# Shaping a minibinder against a four helix bundle from Robertkochia sediminum

The most distinctive residue of this site is a target arginine, surrounded in the starting model by two aspartates, a leucine and a lysine from the binder. The target is a four helix bundle protein from Robertkochia sediminum, and the design is a 92-residue minibinder. All structures and binding outcomes here are computed, and none has been measured.

Target sequence: MYHTDLEVWKRSMTLVEKVYALTKMMNAQERYDFGSQINRAVVSIPSNIAEGAGRRSNKEFLRYLDISSGSLSELETQLMILDRLGLQKLAPDIQEDIVTIRAMIHGLKRSIALRSKH

Starting binder: SDDDSDDDEDDEILERLEKVAKELIKEHPELKNKNNTDEKSKKIKEKAVKKFMDIVKEAPNKPLREKLKGDVLYLLSFILTFKELKKILKKR

Predicted complex (target, then binder):
């Protein structure tokens, strides 16, 4: 399976673009304190989907999808921290994208797991 | 990963959803072109979403129904736009 065919990978790439646009608008101190960690978390999401899709084993693919899901939760937490600190409001469209991508990752994992039982 | 211990009942519903998805793509391969906005394609998509959601509603509890919505998102991701997929999560 080629990762560029996966809608979840495509939507994760768009999420990277949205988050990068957000972190690029930070002042220097905010970028130093938060921006690099946020960028690392968001880049990890499509990167681990792609890595897992390149593996020959469904078990390995599931492991990389778990990593992507964890990075998505890390990103969400970091963005919520910015909002709670009053530094940057969490945009509803980004929050909706995160929720939808999480659900798509879970659906992909379950489809892979079901095929492994048969 | 989820915390649900009733994986076997979950698997049966998921298998039904996967079968419906395979049949949909086999009968209507033109739906893979998401730029296709004609009225026929729109009606087929609407009917498909309803069919999938009716199967989801057979699940006995709300946590399982919400989990199955994620499965539907994955299965329909090849024919629906991201905006359309996001709407499925908001359906009851």
């Amino acid at each position: 399976m080629y990762h560029t065919d996966l809608e979840v990978w495509k939507r994760s790439m768009t999420l990277v673009e949205k988050v990068y646009a957000l972190t690029k608008m930070m002042n220097a101190q905010e970028r130093y304190d938060f921006g690099s960690q946020i960028n690392r978390a968001v880049v990890s999401i499509p990167s681990n989907i792609a890595e897992g899709a390149g593996r020959r084993s469904n078990k390995e693919f599931l492991r990389y999808l778990d990593i992507s899901s964890g990075s998505l939760s890390e990103l969400e937490t970091q963005l919520m921290i910015l909002d709670r600190l009053g530094l940057q409001k969490l945009a509803p469209d980004i929050q909706e994208d995160i929720v939808t991508i999480r659900a798509m990752i879970h659906g992909l994992k379950r489809s892979i797991a079901l095929r492994s039982k048969h | 990963s989820d915390d649900d211990s009733d994986d076997d009942e979950d698997d049966e519903i998921l298998e039904r959803l996967e079968k419906v998805a395979k049949e949909l793509i086999k009968e209507h391969p033109e739906l893979k072109n998401k730029n296709n906005t004609d009225e026929k394609s729109k009606k087929i998509k609407e009917k498909a979403v309803k069919k999938f959601m009716d199967i989801v509603k057979e699940a006995p509890n709300k946590p399982l129904r919400e989990k199955l919505k994620g499965d539907v998102l994955y299965l329909l991701s090849f024919i629906l736009t991201f905006k359309e997929l996001k709407k499925i999560l908001k359906k009851r």

That arginine, R110, lies along a helical target face running from E96 to L114, which the binder meets with helices 1, 3 and 4. Each trial modifies the parent, meaning the best design so far, and is compared with it.

## Helix 1 and the area around target R110

Trial 1, E18L/K67Q, is flagged by the predictions as probably far looser than the parent. In the parent, binder E18 on helix 1 hydrogen bonds to target S111, while binder K67 on helix 3 lies against the like-charged R110. The variant has no reliable placement on the target. Leucine cannot supply that hydrogen bond, a plausible cost, but neither change is tested alone.

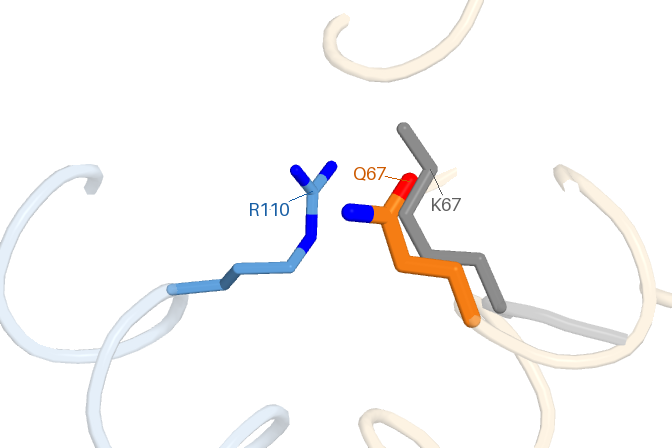
K67Q beside target R110, with the old side chain in gray, the new one in orange and the target in blue. Each close-up shows one of several predicted models, with close polar atoms joined by dashes; the text follows the consensus of the predictions, so the two can differ.

In trial 2, D11A yields a binder expected to grip the target less firmly than the parent. Binder D11, on helix 1, rests against target L114 and forms a salt bridge with target K117. Alanine is shorter and uncharged, so either contact could suffer, although the new pose is too uncertain to tell.

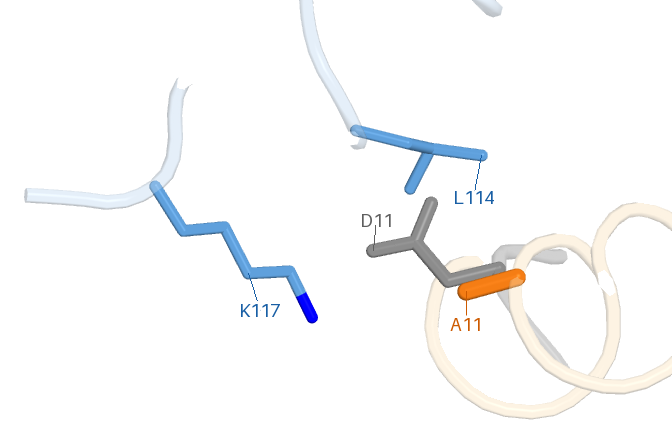
D11A with target L114 and K117.

In trial 3, D2N is predicted to leave binding about the same. Neither side chain makes a lasting target contact from the start of helix 1, which probably explains why the charge matters little. Elsewhere, binder K34 comes near the like-charged target K10. The starting design remains the parent.

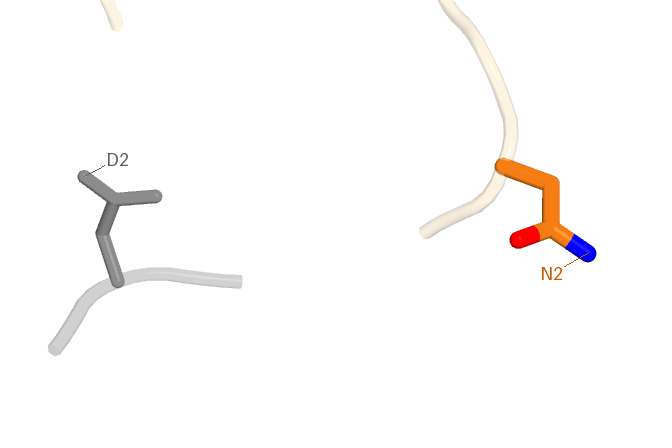
D2N, with the old binder laid onto the new pose and no target residue close enough to draw.

## Helix 4 and the surface around target T100

Trial 4, F82M, is flagged as probably far tighter than the parent in the model. On helix 4, binder F82 touches target R11, D97, T100 and M104; methionine keeps R11, D97 and T100 but trades M104 for I101. Binder S77 gains a backbone hydrogen bond to target R11, and binder F78 settles against target E7. On the other side of the ledger, binder K34 approaches the positive R11, and binder L73 and K86 lose their packing against target M104 and T100, respectively.

My inference is that a flexible, unbranched side chain fits this spot better than a rigid ring and lets the neighboring backbone settle. F82M is carried forward.

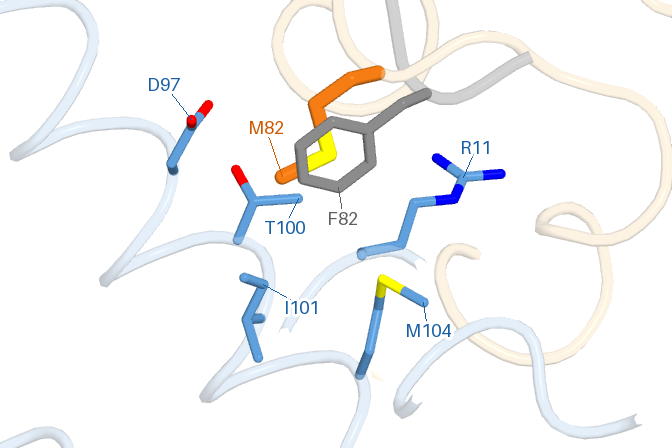
F82M among target R11, D97, T100, I101 and M104.

In trial 5, K34G/K86E gives a binder predicted to hold far less firmly than the parent. Binder K34, in a loop, pairs with target E7, and binder K86, on helix 4, pairs with target D93 and D97, though each also has a positive target residue nearby. The variant cannot be placed with confidence. Glycine removes one attraction and glutamate puts negative charge beside an acidic patch, so either could be responsible.

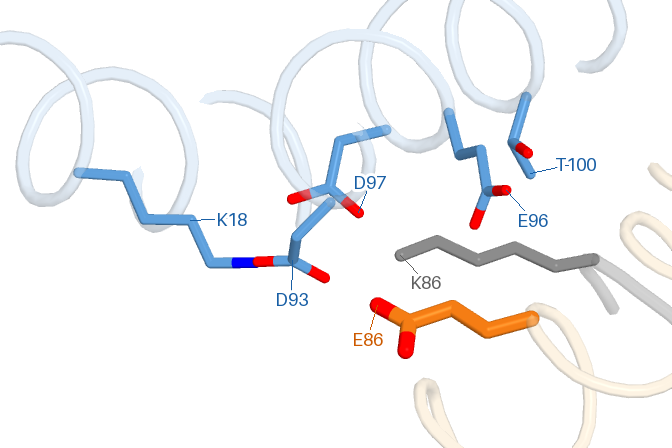
K86E laid onto the earlier design's pose, with target K18, D93, E96, D97 and T100.

In trial 6, A21G/L89K is computed to weaken binding greatly. Binder L89 on helix 4 covers target V99 and T100, whereas binder A21 has no consistent target contact. No dependable pose emerges. Lysine may be a poor match for that uncharged patch, and glycine may destabilize helix 1, but the effects cannot be separated.

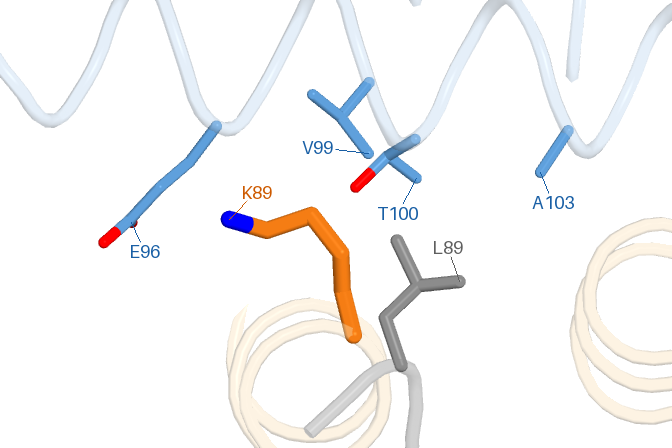
L89K near target E96, V99, T100 and A103.

Trial 7, K86R, comes out of the calculation as probably looser than the parent. Arginine keeps the salt bridge to target D97 and the packing against E96, but loses the bridge to D93 and the packing against D97. Positive charge alone seems insufficient here: lysine's compact tip may fit between the aspartates better than a broad guanidinium group.

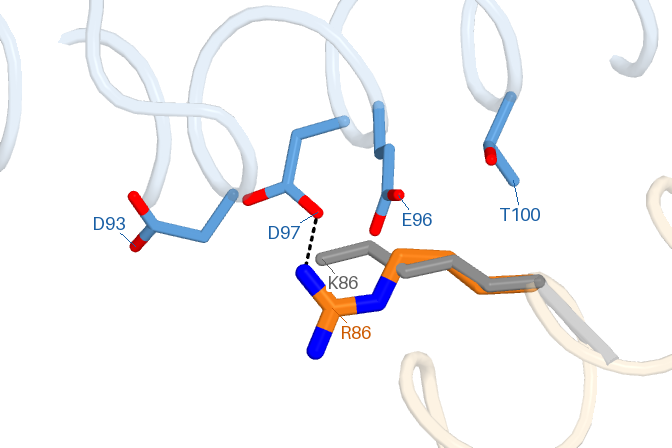
K86R facing target D93, E96, D97 and T100.

## Helices 1 and 3 along target A103 to L114

In trial 8, D10Y yields a binder with a far weaker predicted grip than the parent. Binder D10 on helix 1 forms a salt bridge with target R110, and the tyrosine variant has no trustworthy pose. Tyrosine removes the charge and adds a large ring; I suspect the bulk matters, though no modelled contact confirms it.

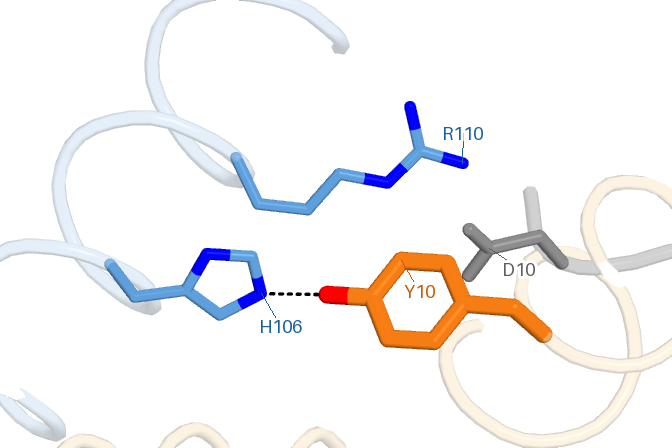
D10Y beside target H106 and R110.

In trial 9, L73F/Y74L is predicted to weaken binding sharply. On helix 3, binder L73 only grazes target T100, A103 and M104, while binder Y74 lies across target G107, L108 and S111. The variant's placement is unresolved. A helical glycine leaves a hollow that a flat ring can cover, so leucine may fit poorly over G107, but crowding from the new F73 is also possible.

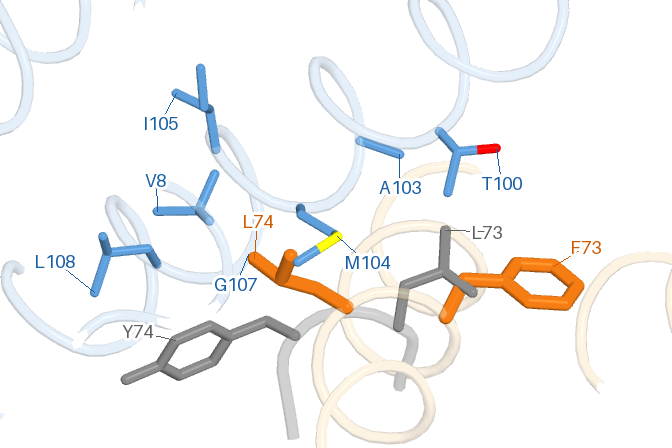
L73F/Y74L laid onto the earlier design's pose, with target residues including T100, A103, M104, G107 and L108.

Trial 10, G70S/L73I, is flagged by the predictions as probably tighter than the parent. Both helix 3 positions go from glancing contact to real packing: binder S70 against target A103, and binder I73 against A103 and M104. Binder S77 also gains contact with target M104, and binder L85 with target T100. A small added side chain and a shifted branch point plausibly fill gaps, although the credit belongs to the pair. Both changes join F82M in the parent.

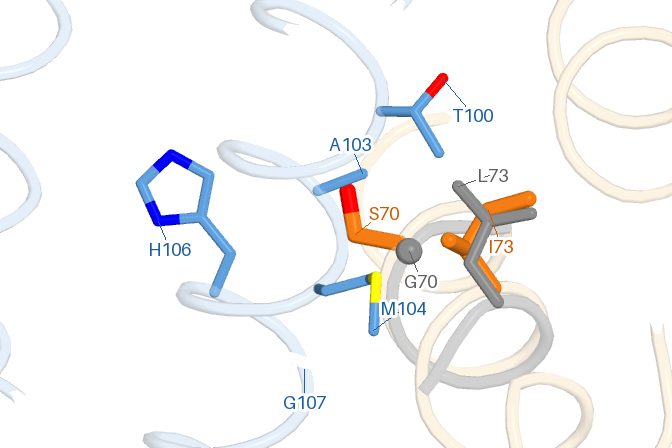
G70S/L73I with target T100, A103, M104, H106 and G107.

In trial 11, L68N produces a binder expected to hold about as firmly as the parent. Binder L68 on helix 3 merely brushes target R110, and asparagine makes no persistent contact. Binder K86 gains a hydrogen bond to the backbone of target D93, while binder D10 loses its bridge to R110. Position 68 looks peripheral, and the change is not kept.

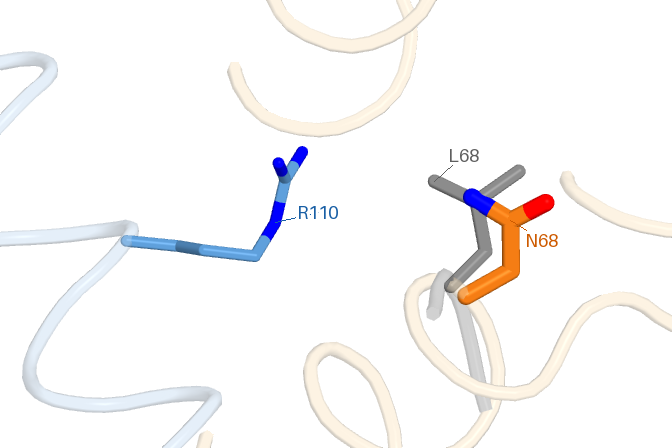
L68N near target R110.

In trial 12, D71F is computed to leave binding essentially unchanged. Binder D71 on helix 3 forms a salt bridge with target R110; phenylalanine instead spreads over target G107, R110 and S111. Binder E15 gains a hydrogen bond to target H118, and binder L89 reaches target A103. However, binder D10 loses its bridge to R110, and binder L14 comes off target R110 and L114. Gains and losses appear to cancel, and the parent keeps D71.

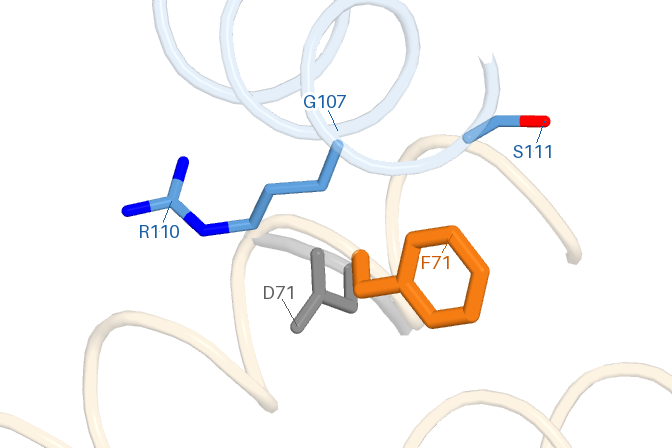
D71F with target G107, R110 and S111.

Trial 13, E15Y/I73M, is modelled as probably far looser than the parent. Binder E15 on helix 1 sits against target L114, which tyrosine hardly reaches. At binder position 73, methionine keeps target A103 but exchanges M104 for T100, and binder L85 loses its own contact with T100. Poorer packing at either site could explain the drop.

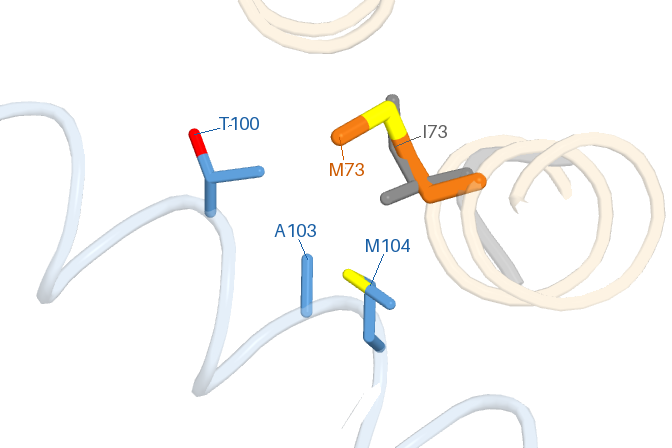
I73M with target T100, A103 and M104.

In trial 14, E18K/L80R yields a binder predicted to grip far less firmly than the parent. Binder E18 hydrogen bonds to target S111, and binder L80, in a loop, uses its backbone to bond to target R11. The variant has no convincing pose. Lysine cannot accept a hydrogen bond as glutamate does, a limitation shared with the earlier leucine, and the new arginine might repel R11. Neither explanation is isolated.

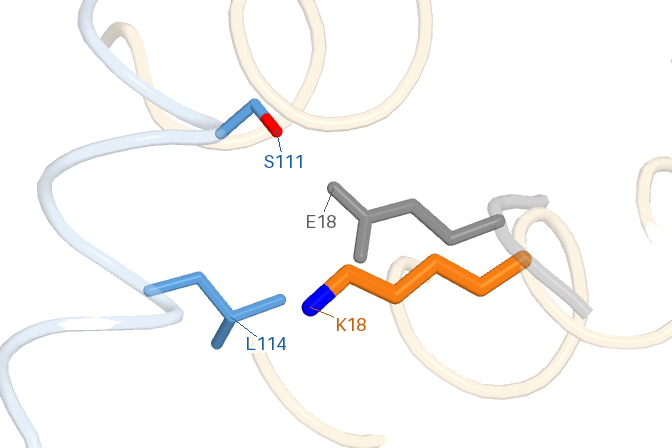
E18K laid onto the earlier design's pose, with target S111 and L114.

In trial 15, S70G/D71E is predicted to weaken binding substantially. In the parent, binder S70 touches target A103 and binder D71 pairs with target R110; the variant's contacts are uncertain. Glycine removes the small packing group and may loosen helix 3, while glutamate moves the charge farther out. Since position 71 tolerates phenylalanine, a disturbed salt bridge alone seems an unlikely explanation.

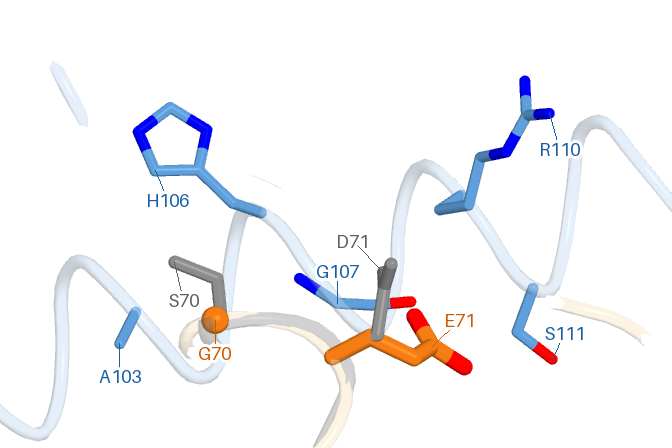
S70G/D71E with target A103, H106, G107, R110 and S111.

## The flanks at target V99 and R110

Trial 16, L89I, is flagged as probably indistinguishable from the parent in predicted binding. Both side chains reach from helix 4 to target V99 and T100, suggesting that this patch accepts either branching pattern in a nonpolar residue of this size. The parent keeps L89.

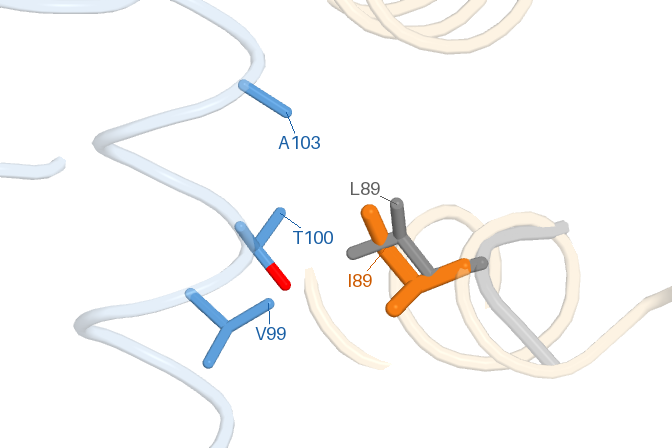
L89I with target V99, T100 and A103.

In trial 17, K67Y gives a binder expected to hold far less firmly than the parent. Binder K67 lies against target R110 despite their like charges. Tyrosine would remove that repulsion, yet the variant cannot be positioned reliably. The contacts do not explain this, though the ring may be too bulky.

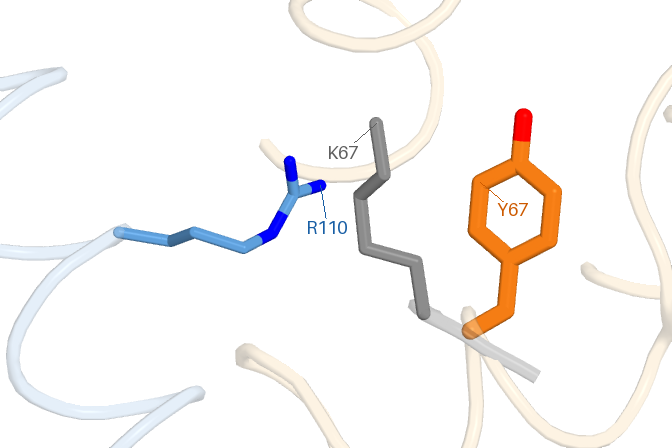
K67Y laid onto the earlier design's pose, beside target R110.

In trial 18, D10S/K67D is predicted to strengthen binding. Binder D67 still lies against target R110, but now forms a salt bridge with it and adds a hydrogen bond to target H106. Binder S10 hydrogen bonds to R110 in place of the old salt bridge. Turning repulsion into attraction is a plausible reason for the gain, although neither change is tested alone. Both are kept.

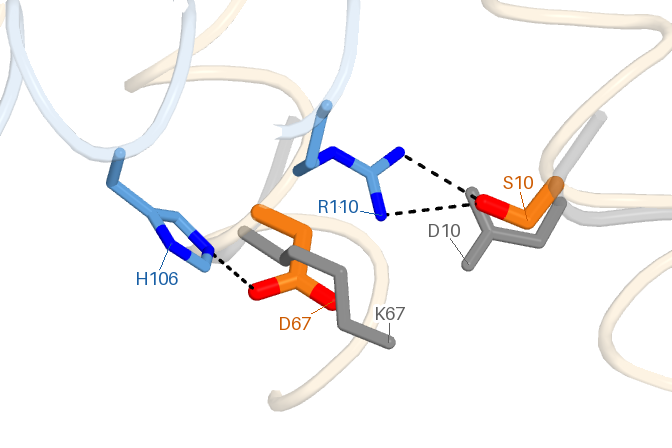
D10S/K67D with target H106 and R110.

## The whole interface

The best design carries D10S/K67D/G70S/L73I/F82M. Its interface is confidently modelled, and it is predicted to bind far better than the starting design.

Final binder: SDDDSDDDESDEILERLEKVAKELIKEHPELKNKNNTDEKSKKIKEKAVKKFMDIVKEAPNKPLREDLKSDVIYLLSFILTMKELKKILKKR

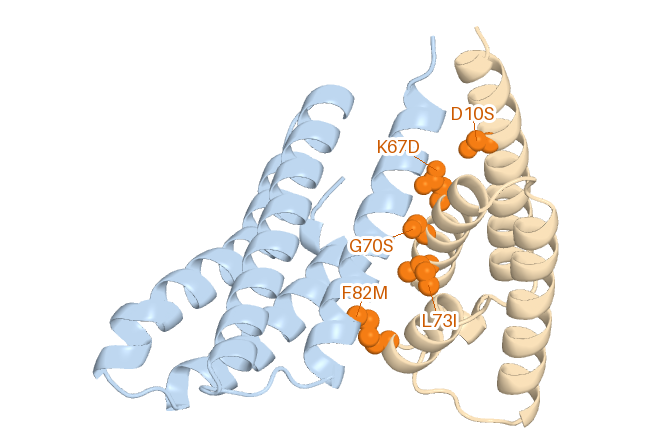
The whole final complex, with the target in pale blue, the binder in pale orange and side chains that differ from the start as orange spheres.

Around target R110, the predictions favor short polar or acidic binder residues: S10 together with D67, alongside D71, where phenylalanine is also tolerated. They disfavor tyrosine at binder position 10 or 67. On helix 1, the favored design keeps D11, L14 and E15 against target L114, with E18 as a hydrogen bond partner for target S111. Trimming binder D11 to alanine is predicted to cost binding.

Across the target's uncharged middle, the predictions favor closely fitted side chains. Binder S70 and I73 together cover target A103 and M104, and the ring of binder Y74 lies over target G107 and L108. Binder position 89 takes leucine or isoleucine against target V99 and T100. The clearest single preference is for flexible methionine over phenylalanine at binder position 82.

At the acidic edges, the favored design uses lysines: binder K34 for target E7, K86 for target D93 and D97, and K90 for target E96. Even arginine is predicted to be a poorer choice at position 86. Charge reversals at existing polar contacts, new charges on nonpolar patches and glycines within helices also look worth avoiding, though that evidence comes only from paired changes.